# Shaping a nanobody interface against an Inovirus Gp2 family protein

The starting design is a 124-residue nanobody that sets all three CDR loops against its target, an Inovirus Gp2 family protein from Pseudomonadota. Nothing here is measured in the lab: the structures are predicted, and each mutation's effect is computed from them.

Target sequence: MHYLEKTKIDGATWVRQQNFWLFGTATFKDGSQTSDEQAIADATHFFNILDRKLLTRRELSEGIRLERLVFLEHGKLRANTHIHFFIKGNHLKHYRQIYHNSIDIWESRIQKGHSMLMKNNISADDTRSEYCWKELTEREGDVLLIECCYLKKH

Starting nanobody: QVQLQQSGGGLVQAGGSLRLSCAASGRLTSRVAVGWFRQAPGKEREFVGGINRLNNDTTYADSVRGRFTISRDDAKATVYLQMNSLKPEDTAVYYCATSTNLGPRYREEEFDIWGQGTQVTVSS

Co-folded model of the target and the binder:
């Protein structure tokens, strides 16, 4: 098994073991003109707003954030740059609040944001983790946006 | 492609301390794991310690636990290995390496980008 293919399988397995509950796909108004730097900045801004909306002031001051993994995908010929992400909801009372606020913030508060498609109740066996890794196997470049991610320390 | 530049090695007396630096030439955007490895003359390369950049978890080999500490400075794209209470058996070439594996186990084959190596010599 090739190194890149093994990394893809290991990464997908690890994501499934984390039991993320929400998956989002965020598009840009001009995906062909969106640089990686712009995508990182917009994703960071989006999650800062979402965290402040859904978490208490005490939680934020303690360094708590919504746990998430954030991926960048470019599509064929870099014509369709967009962001995929997984969010845990174990710090929040209602999945619906995360779901609807994600759509509202991306589509109305992120200047270059176009649309957000959200899916809830994803299982550990969901193939979306493999989808997020396809960029790594088909072209060179970074696919995980660590600057936008947050996971609790063990 | 990112490159890792190492610094900070040298000669030190037993019981002393050194700090190794591993500086990236670019963003570590998708680089989840940074690992430290070492190779003494005539021996196989071995894991020393690592950091998971997603959650800041650190992992150490038993031989260095409690003596070595890994830290990071994201503004400088640099990871550090603080080595305290050094022993002659810590003498080796030290390597930093990075990986995109989301759940790193710090096996050598997980790492595809490596620093150039830094000699550390601990005299008795």
């Amino acid at each position: 098994m090739h190194y890149l293919e093994k990394t893809k399988i290991d990464g997908a397995t690890w994501v499934r073991q984390q039991n993320f509950w929400l998956f989002g796909t965020a598009t840009f108004k001009d995906g062909s003109q969106t640089s990686d730097e712009q995508a990182i900045a917009d994703a960071t801004h989006f999650f800062n707003i979402l965290d402040r909306k859904l978490l208490t002031r005490r939680e934020l001051s303690e360094g708590i954030r919504l746990e998430r993994l954030v991926f960048l995908e470019h599509g064929k010929l870099r014509a369709n740059t967009h962001i995929h992400f997984f969010i845990k909801g174990n710090h929040l009372k209602h999945y619906r609040q995360i779901y609807h606020n994600s759509i509202d913030i991306w589509e109305s508060r992120i200047q270059k944001g176009h649309s957000m498609l959200m899916k809830n109740n994803i299982s550990a066996d969901d193939t979306r983790s493999e989808y997020c890794w396809k960029e790594l196997t088909e072209r060179e470049g970074d696919v995980l946006l660590i600057e936008c991610c947050y996971l609790k320390k063990h | 492609q990112v490159q890792l530049q190492q610094s900070g090695g040298g000669l030190v007396q037993a019981g002393g301390s050194l700090r190794l630096s591993c500086a990236a030439s670019g963003r570590l955007t998708s680089r989840v794991a940074v690992g430290w490895f070492r190779q003494a003359p005539g021996k196989e390369r071995e894991f020393v310690g690592g950091i998971n950049r997603l959650n800041n978890d650190t992992t150490y080999a038993d031989s260095v636990r409690g003596r070595f500490t890994i830290s990071r400075d994201d503004a400088k794209a640099t990871v550090y290995l603080q080595m305290n209470s050094l022993k002659p058996e810590d003498t080796a070439v030290y390597y930093c390496a990075t990986s995109t594996n989301l759940g790193p186990r710090y096996r050598e084959e997980e790492f595809d980008i490596w620093g150039q190596g830094t000699q550390v010599t601990v005299s008795s």

Numbering is sequential along each chain and follows no antibody scheme. In CDR1, R27 forms a salt bridge with target E147, while T29 and S30 lie along target residues 142 to 147 and hydrogen bond to their backbone. In CDR2, L54 sits among target W14, L69, L144, C149 and L151, and N55 and D57 meet the target's C-terminal tail. CDR3 faces the N-terminal helix, with L102 against target G11, W14, W133 and L144.

All mutations are in the nanobody. Each mutant is built on and compared with the baseline, the best design so far.

## The target's tail and the CDR3 face

N55S/D112E is a poorer predicted binder than the starting design. N55 rests against target L151 and D112 against target Y3, but neither replacement keeps a steady contact. Serine may be too short to reach, while glutamate keeps the charge but moves it farther out. CDR1 also shifts, and T29 loses its backbone hydrogen bond to target I146.

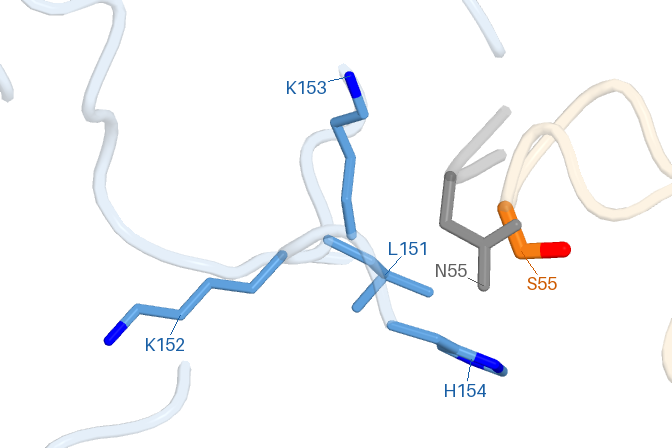
N55S beside target L151, K152, K153 and H154, with the old side chain gray, the new one orange and target residues blue. Each close-up shows one of several predicted models, with close polar atoms joined by dashes; the description keeps to bonds found in a majority of the models.

With N55D/G103R, predicted affinity falls. R103 lies against target W14, which glycine only grazed, but D55 loosens from target L151 and forms no salt bridge with the neighboring K152 or K153. Binder L54 also loses target L144, and D57 its bond to the backbone of target H154. Placing an acid near lysines does not guarantee an ion pair.

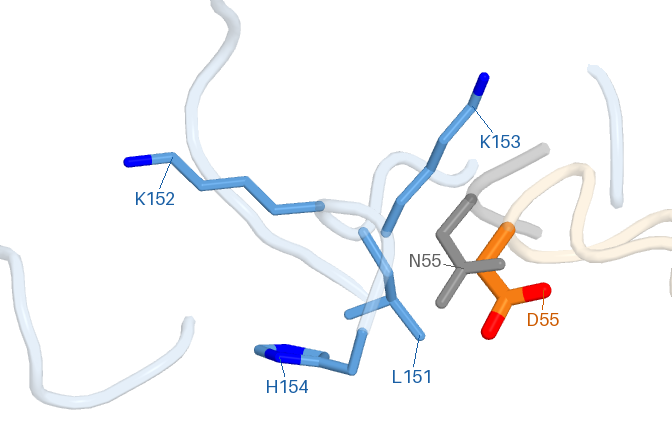
N55D beside target residues L151 to H154.

S30W/T100I/L102Y is strongly disfavored by the calculation, and the nanobody no longer has a reliable placement. In the baseline, S30 hydrogen bonds to the backbone of target V143 and L144, T100 skims the surface, and L102 occupies a hydrophobic patch. All three replacements are larger, so crowding is plausible, though no single one can be blamed.

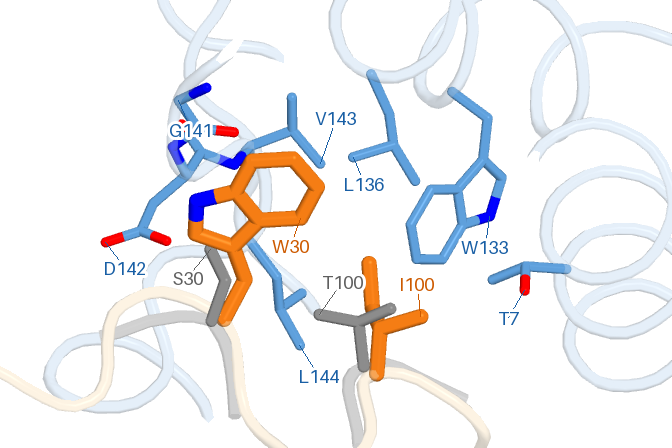
S30W and T100I laid onto the baseline pose, near target T7, W133, L136 and G141 to L144.

The modelled interaction gets weaker with R27S/N101Y/L102V. Y101 trades a hydrogen bond to target T7 for packing along T7, D10 and G11. However, S27 gives up the salt bridge to target E147, and V102 holds none of leucine's contacts. Valine is one carbon shorter and may simply fail to reach the patch around target W14.

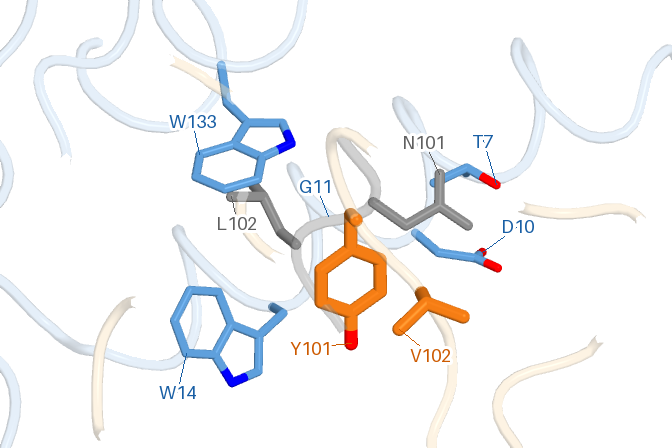
L102V and N101Y near target T7, D10, G11, W14 and W133, with the old binder laid onto the new pose.

N55F/D57S ranks far lower. Its pose is too uncertain to show whether phenylalanine can take over the contact with target L151. The baseline D57 packs against and hydrogen bonds to target H154, so shortening it and removing its charge may release the tail.

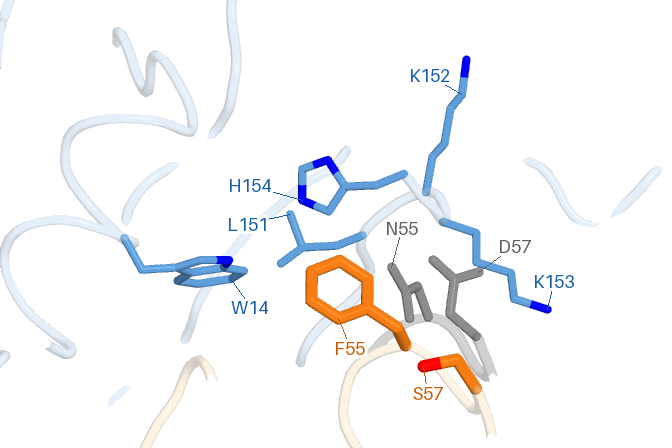
N55F and D57S with target W14 and L151 to H154.

## CDR1 along the target backbone, and the flanking contacts

For T29I/N101D/L102V, predicted affinity falls sharply, and no dependable pose emerges. Isoleucine lacks the hydroxyl of T29, a residue that hydrogen bonds to target E147. D101 brings negative charge near target D10, and L102 is shortened again. Any of these could contribute.

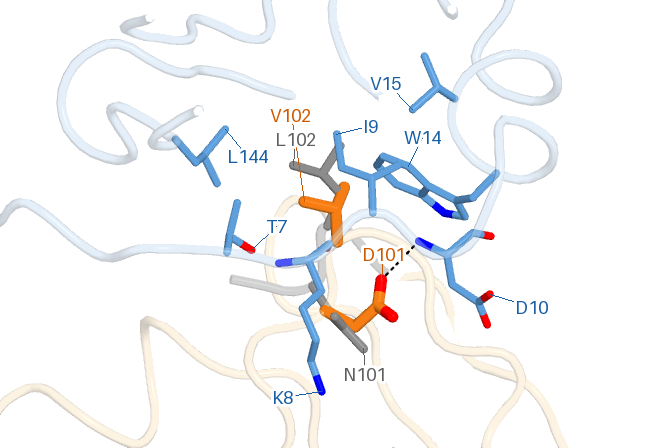
L102V and N101D with target T7 to D10, W14, V15 and L144.

T29V/S30A/D112G is a much poorer predicted binder, again without a settled pose. The CDR1 mutations look conservative, but both remove hydroxyls from a segment that hydrogen bonds to target V143, L144 and E147. Glycine also removes the side chain that meets target Y3. Similar size may not be enough where polar groups help align a loop.

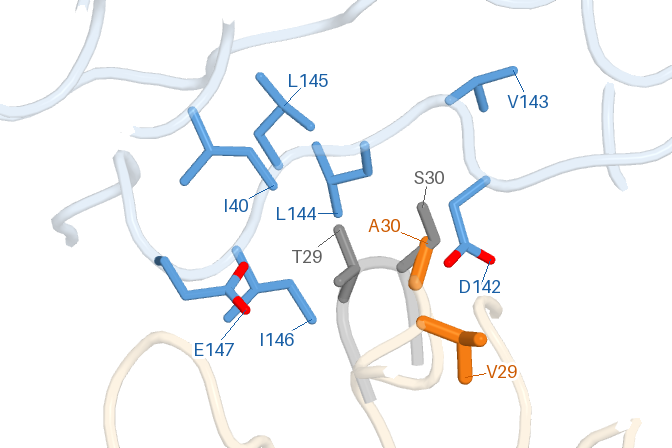
T29V and S30A laid onto the baseline pose, beside target I40 and D142 to E147.

The calculation strongly disfavors S30Y/E109R and cannot place it with confidence. E109 only brushes target Y3, whereas S30 fits closely against target D142 to L144. A ring in that tight spot is the likelier problem, although the charge reversal near the target's N-terminal helix could also matter.

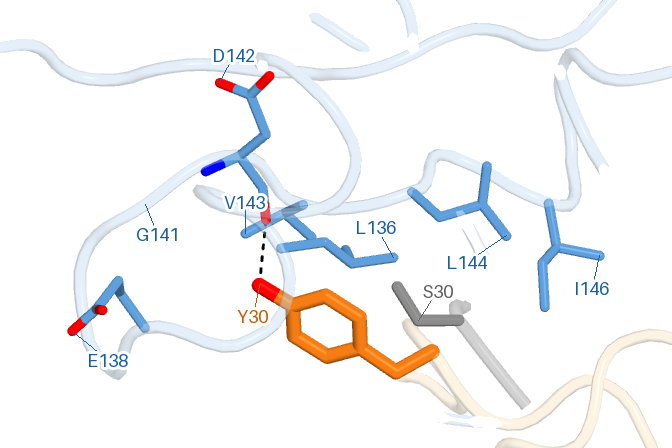
S30Y among target L136, E138, G141 to L144 and I146.

T100A/D112Y ranks lower. Locally little changes: A100 is as peripheral as threonine was, and Y112 lies against target Y3 as aspartate did. The cost may be indirect, since T29 loses its backbone bond to target I146 and L102 loses contact with target L144.

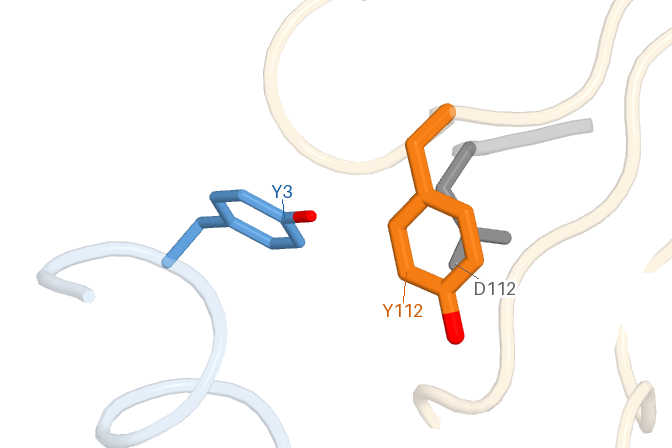
D112Y beside target Y3.

With T29S/L102S/R107Y, the modelled interaction gets much weaker and its geometry becomes uncertain. Replacing R107 removes a positive charge near target K6, which might be expected to help. But S29 lacks threonine's methyl group, and S102 offers a small polar group to a hydrophobic patch. Lost packing probably outweighs any electrostatic relief.

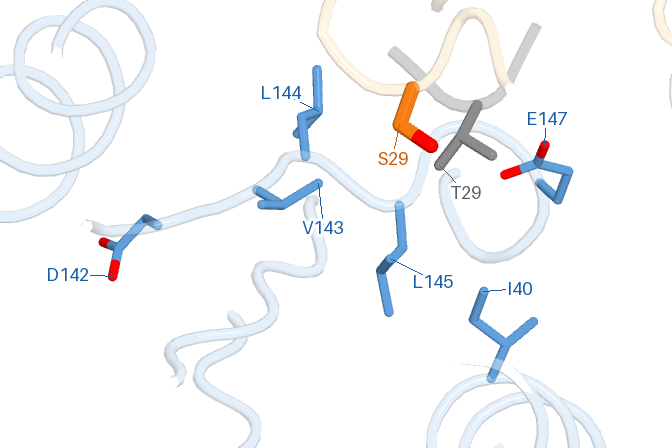
T29S near target I40, D142 to L145 and E147.

R27N/L54F sends predicted affinity far down, leaving no trustworthy pose. Asparagine cannot keep the salt bridge to target E147. Phenylalanine remains hydrophobic, but its rigid ring may not fit where leucine sits among target L69, L144, C149 and L151.

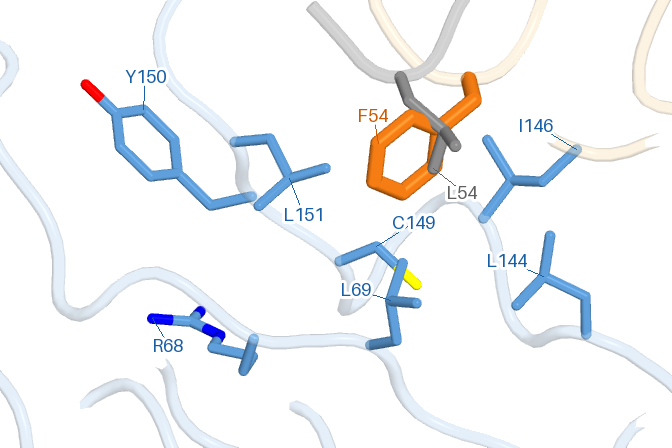
L54F among target R68, L69, L144, I146 and C149 to L151.

S30W/N101F/D112F ranks far below the baseline and has no reliable placement either. Aromatic rings replace polar residues that meet the target at the V143 and L144 backbone, at T7 and at Y3. Added hydrophobic surface seems of little use if it displaces hydrogen bonds or has no room.

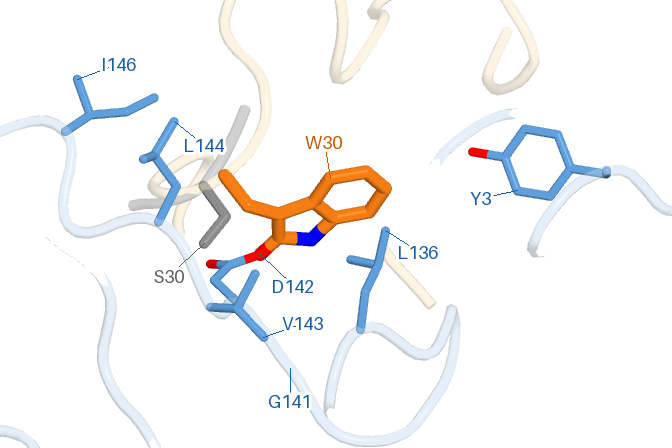
S30W with target Y3, L136, G141 to L144 and I146.

## Around target W14 and its neighbors

N55W/N101S/G103P is a better predicted binder and becomes the baseline. Where asparagine met only target L151, W55 spreads across W14, L151, K152 and K153 and hydrogen bonds to the K152 backbone. P103 also rests on target W14 and may stiffen CDR3, while S101 gives up the hydrogen bond to target T7. Binder D57 loses its bond to the target H154 backbone but gains a salt bridge with K153. Fuller packing between helix and tail is a reasonable explanation, though the three mutations share the credit.

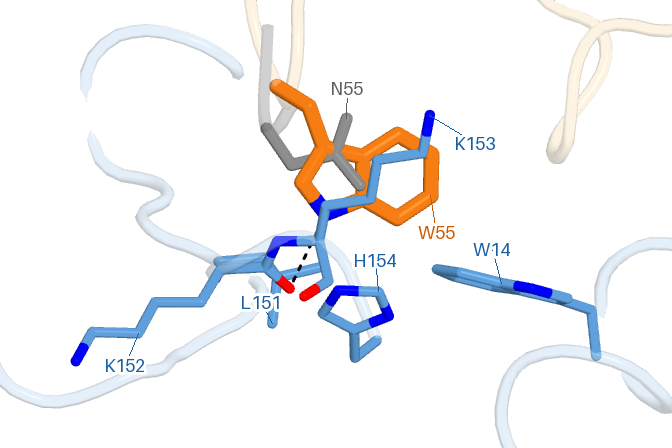
N55W with target W14 and L151 to H154.

On this new baseline, S30R/L54V/S101R is heavily disfavored by the calculation, and the pose is unresolved. Long, charged arginines replace the serines beside target L144 and T7, while valine shortens a side chain that touches target L69, I146 and C149. The mutant may overfill some sites while underfilling another.

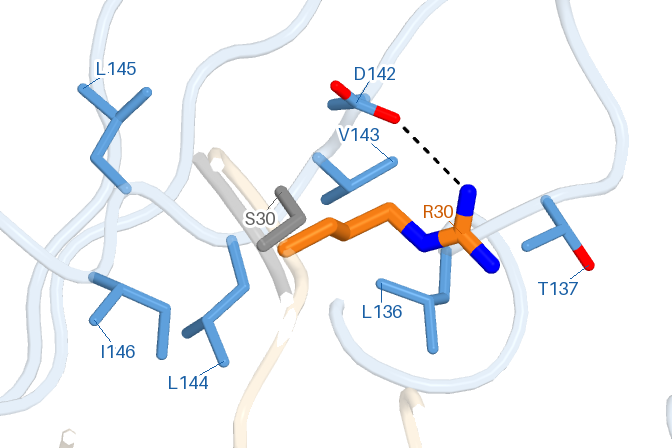
S30R near target L136, T137 and D142 to I146.

## The CDR1 edge and the target's N-terminus

R27S/E109F leaves predicted affinity about the same and is not carried forward. S27 loses the salt bridge with target E147, and F109 takes over glutamate's contact with target Y3. Either both changes matter little, or their effects cancel.

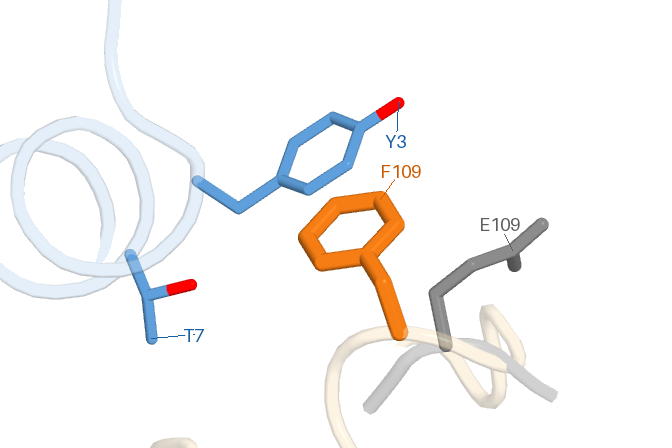
E109F beside target Y3 and T7.

R27S/L28T ranks higher, and both mutations join the baseline. S27 has no steady contact, and T28 only grazes target I146, as leucine did, so the local contacts do not explain the gain. Elsewhere, binder R53 takes over the salt bridge to target E147, L102 regains target L144 and E110 meets target T7. Meanwhile, L54 loses target L69 and C149, and W55 its packing against target L151. The benefit may come from this resettling of the loops.

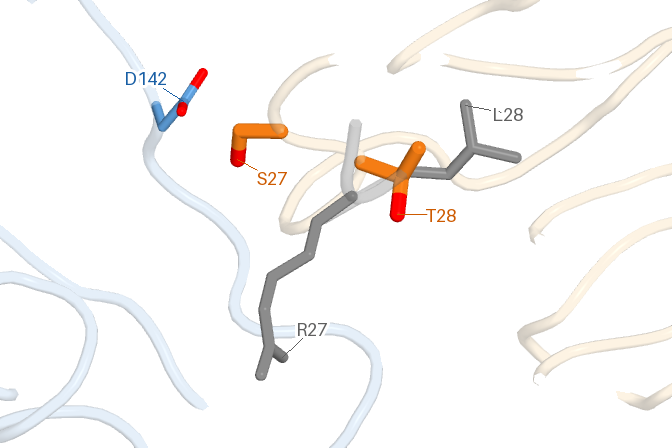
R27S and L28T near target D142, with the old binder laid onto the new pose.

With T29I/E109F, the modelled interaction gets stronger, and the pair is kept. I29 preserves the backbone bond to target I146 and offers a more hydrophobic side chain to target I40 and L145. F109 now reaches target K6 as well as Y3, although binder E110 comes close to the like-charged target D10. Neither mutation is tested alone. T29I also appears in the much poorer T29I/N101D/L102V, which suggests that its companions or the earlier background account for that result.

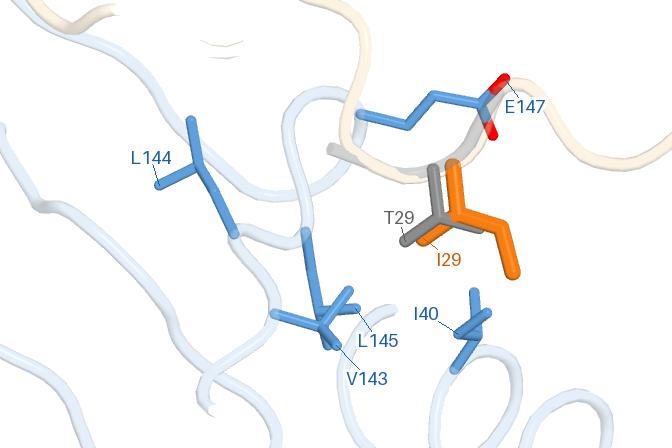
T29I beside target I40, V143, L144, L145 and E147.

## The interface as a whole

The best design carries R27S/L28T/T29I/N55W/N101S/G103P/E109F. It is a far better predicted binder than the starting nanobody, and its interface is modelled with confidence.

Final nanobody: QVQLQQSGGGLVQAGGSLRLSCAASGSTISRVAVGWFRQAPGKEREFVGGINRLWNDTTYADSVRGRFTISRDDAKATVYLQMNSLKPEDTAVYYCATSTSLPPRYREFEFDIWGQGTQVTVSS

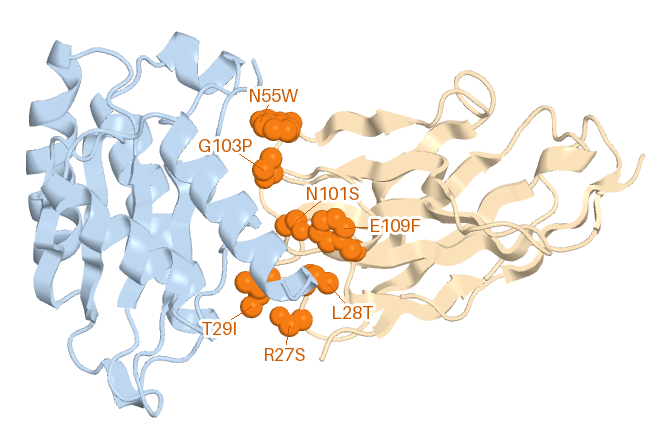
The final complex, with the target pale blue, the nanobody pale orange and side chains that differ from the start as orange spheres.

Because every mutant combines changes, preferences at single positions remain inferences. The predictions favor hydrophobic packing around target W14, supplied by tryptophan at binder position 55, leucine at 102 and proline at 103. Along target L144 to I146, they favor isoleucine at 29 with its backbone hydrogen bond intact, a small serine at 30 and leucine at 54. Binder R53 and D57 provide matching charges for target E147 and K153, and phenylalanine at 109 suits target Y3 and K6. Positions 27, 28 and 101 can be small and polar.

The calculation disfavors every mutant that replaces binder S30, L54, D57, L102 or D112, so these are best left alone. Above all, the predictions argue against bulk at position 30 and against exchanging either leucine for a shorter or aromatic side chain.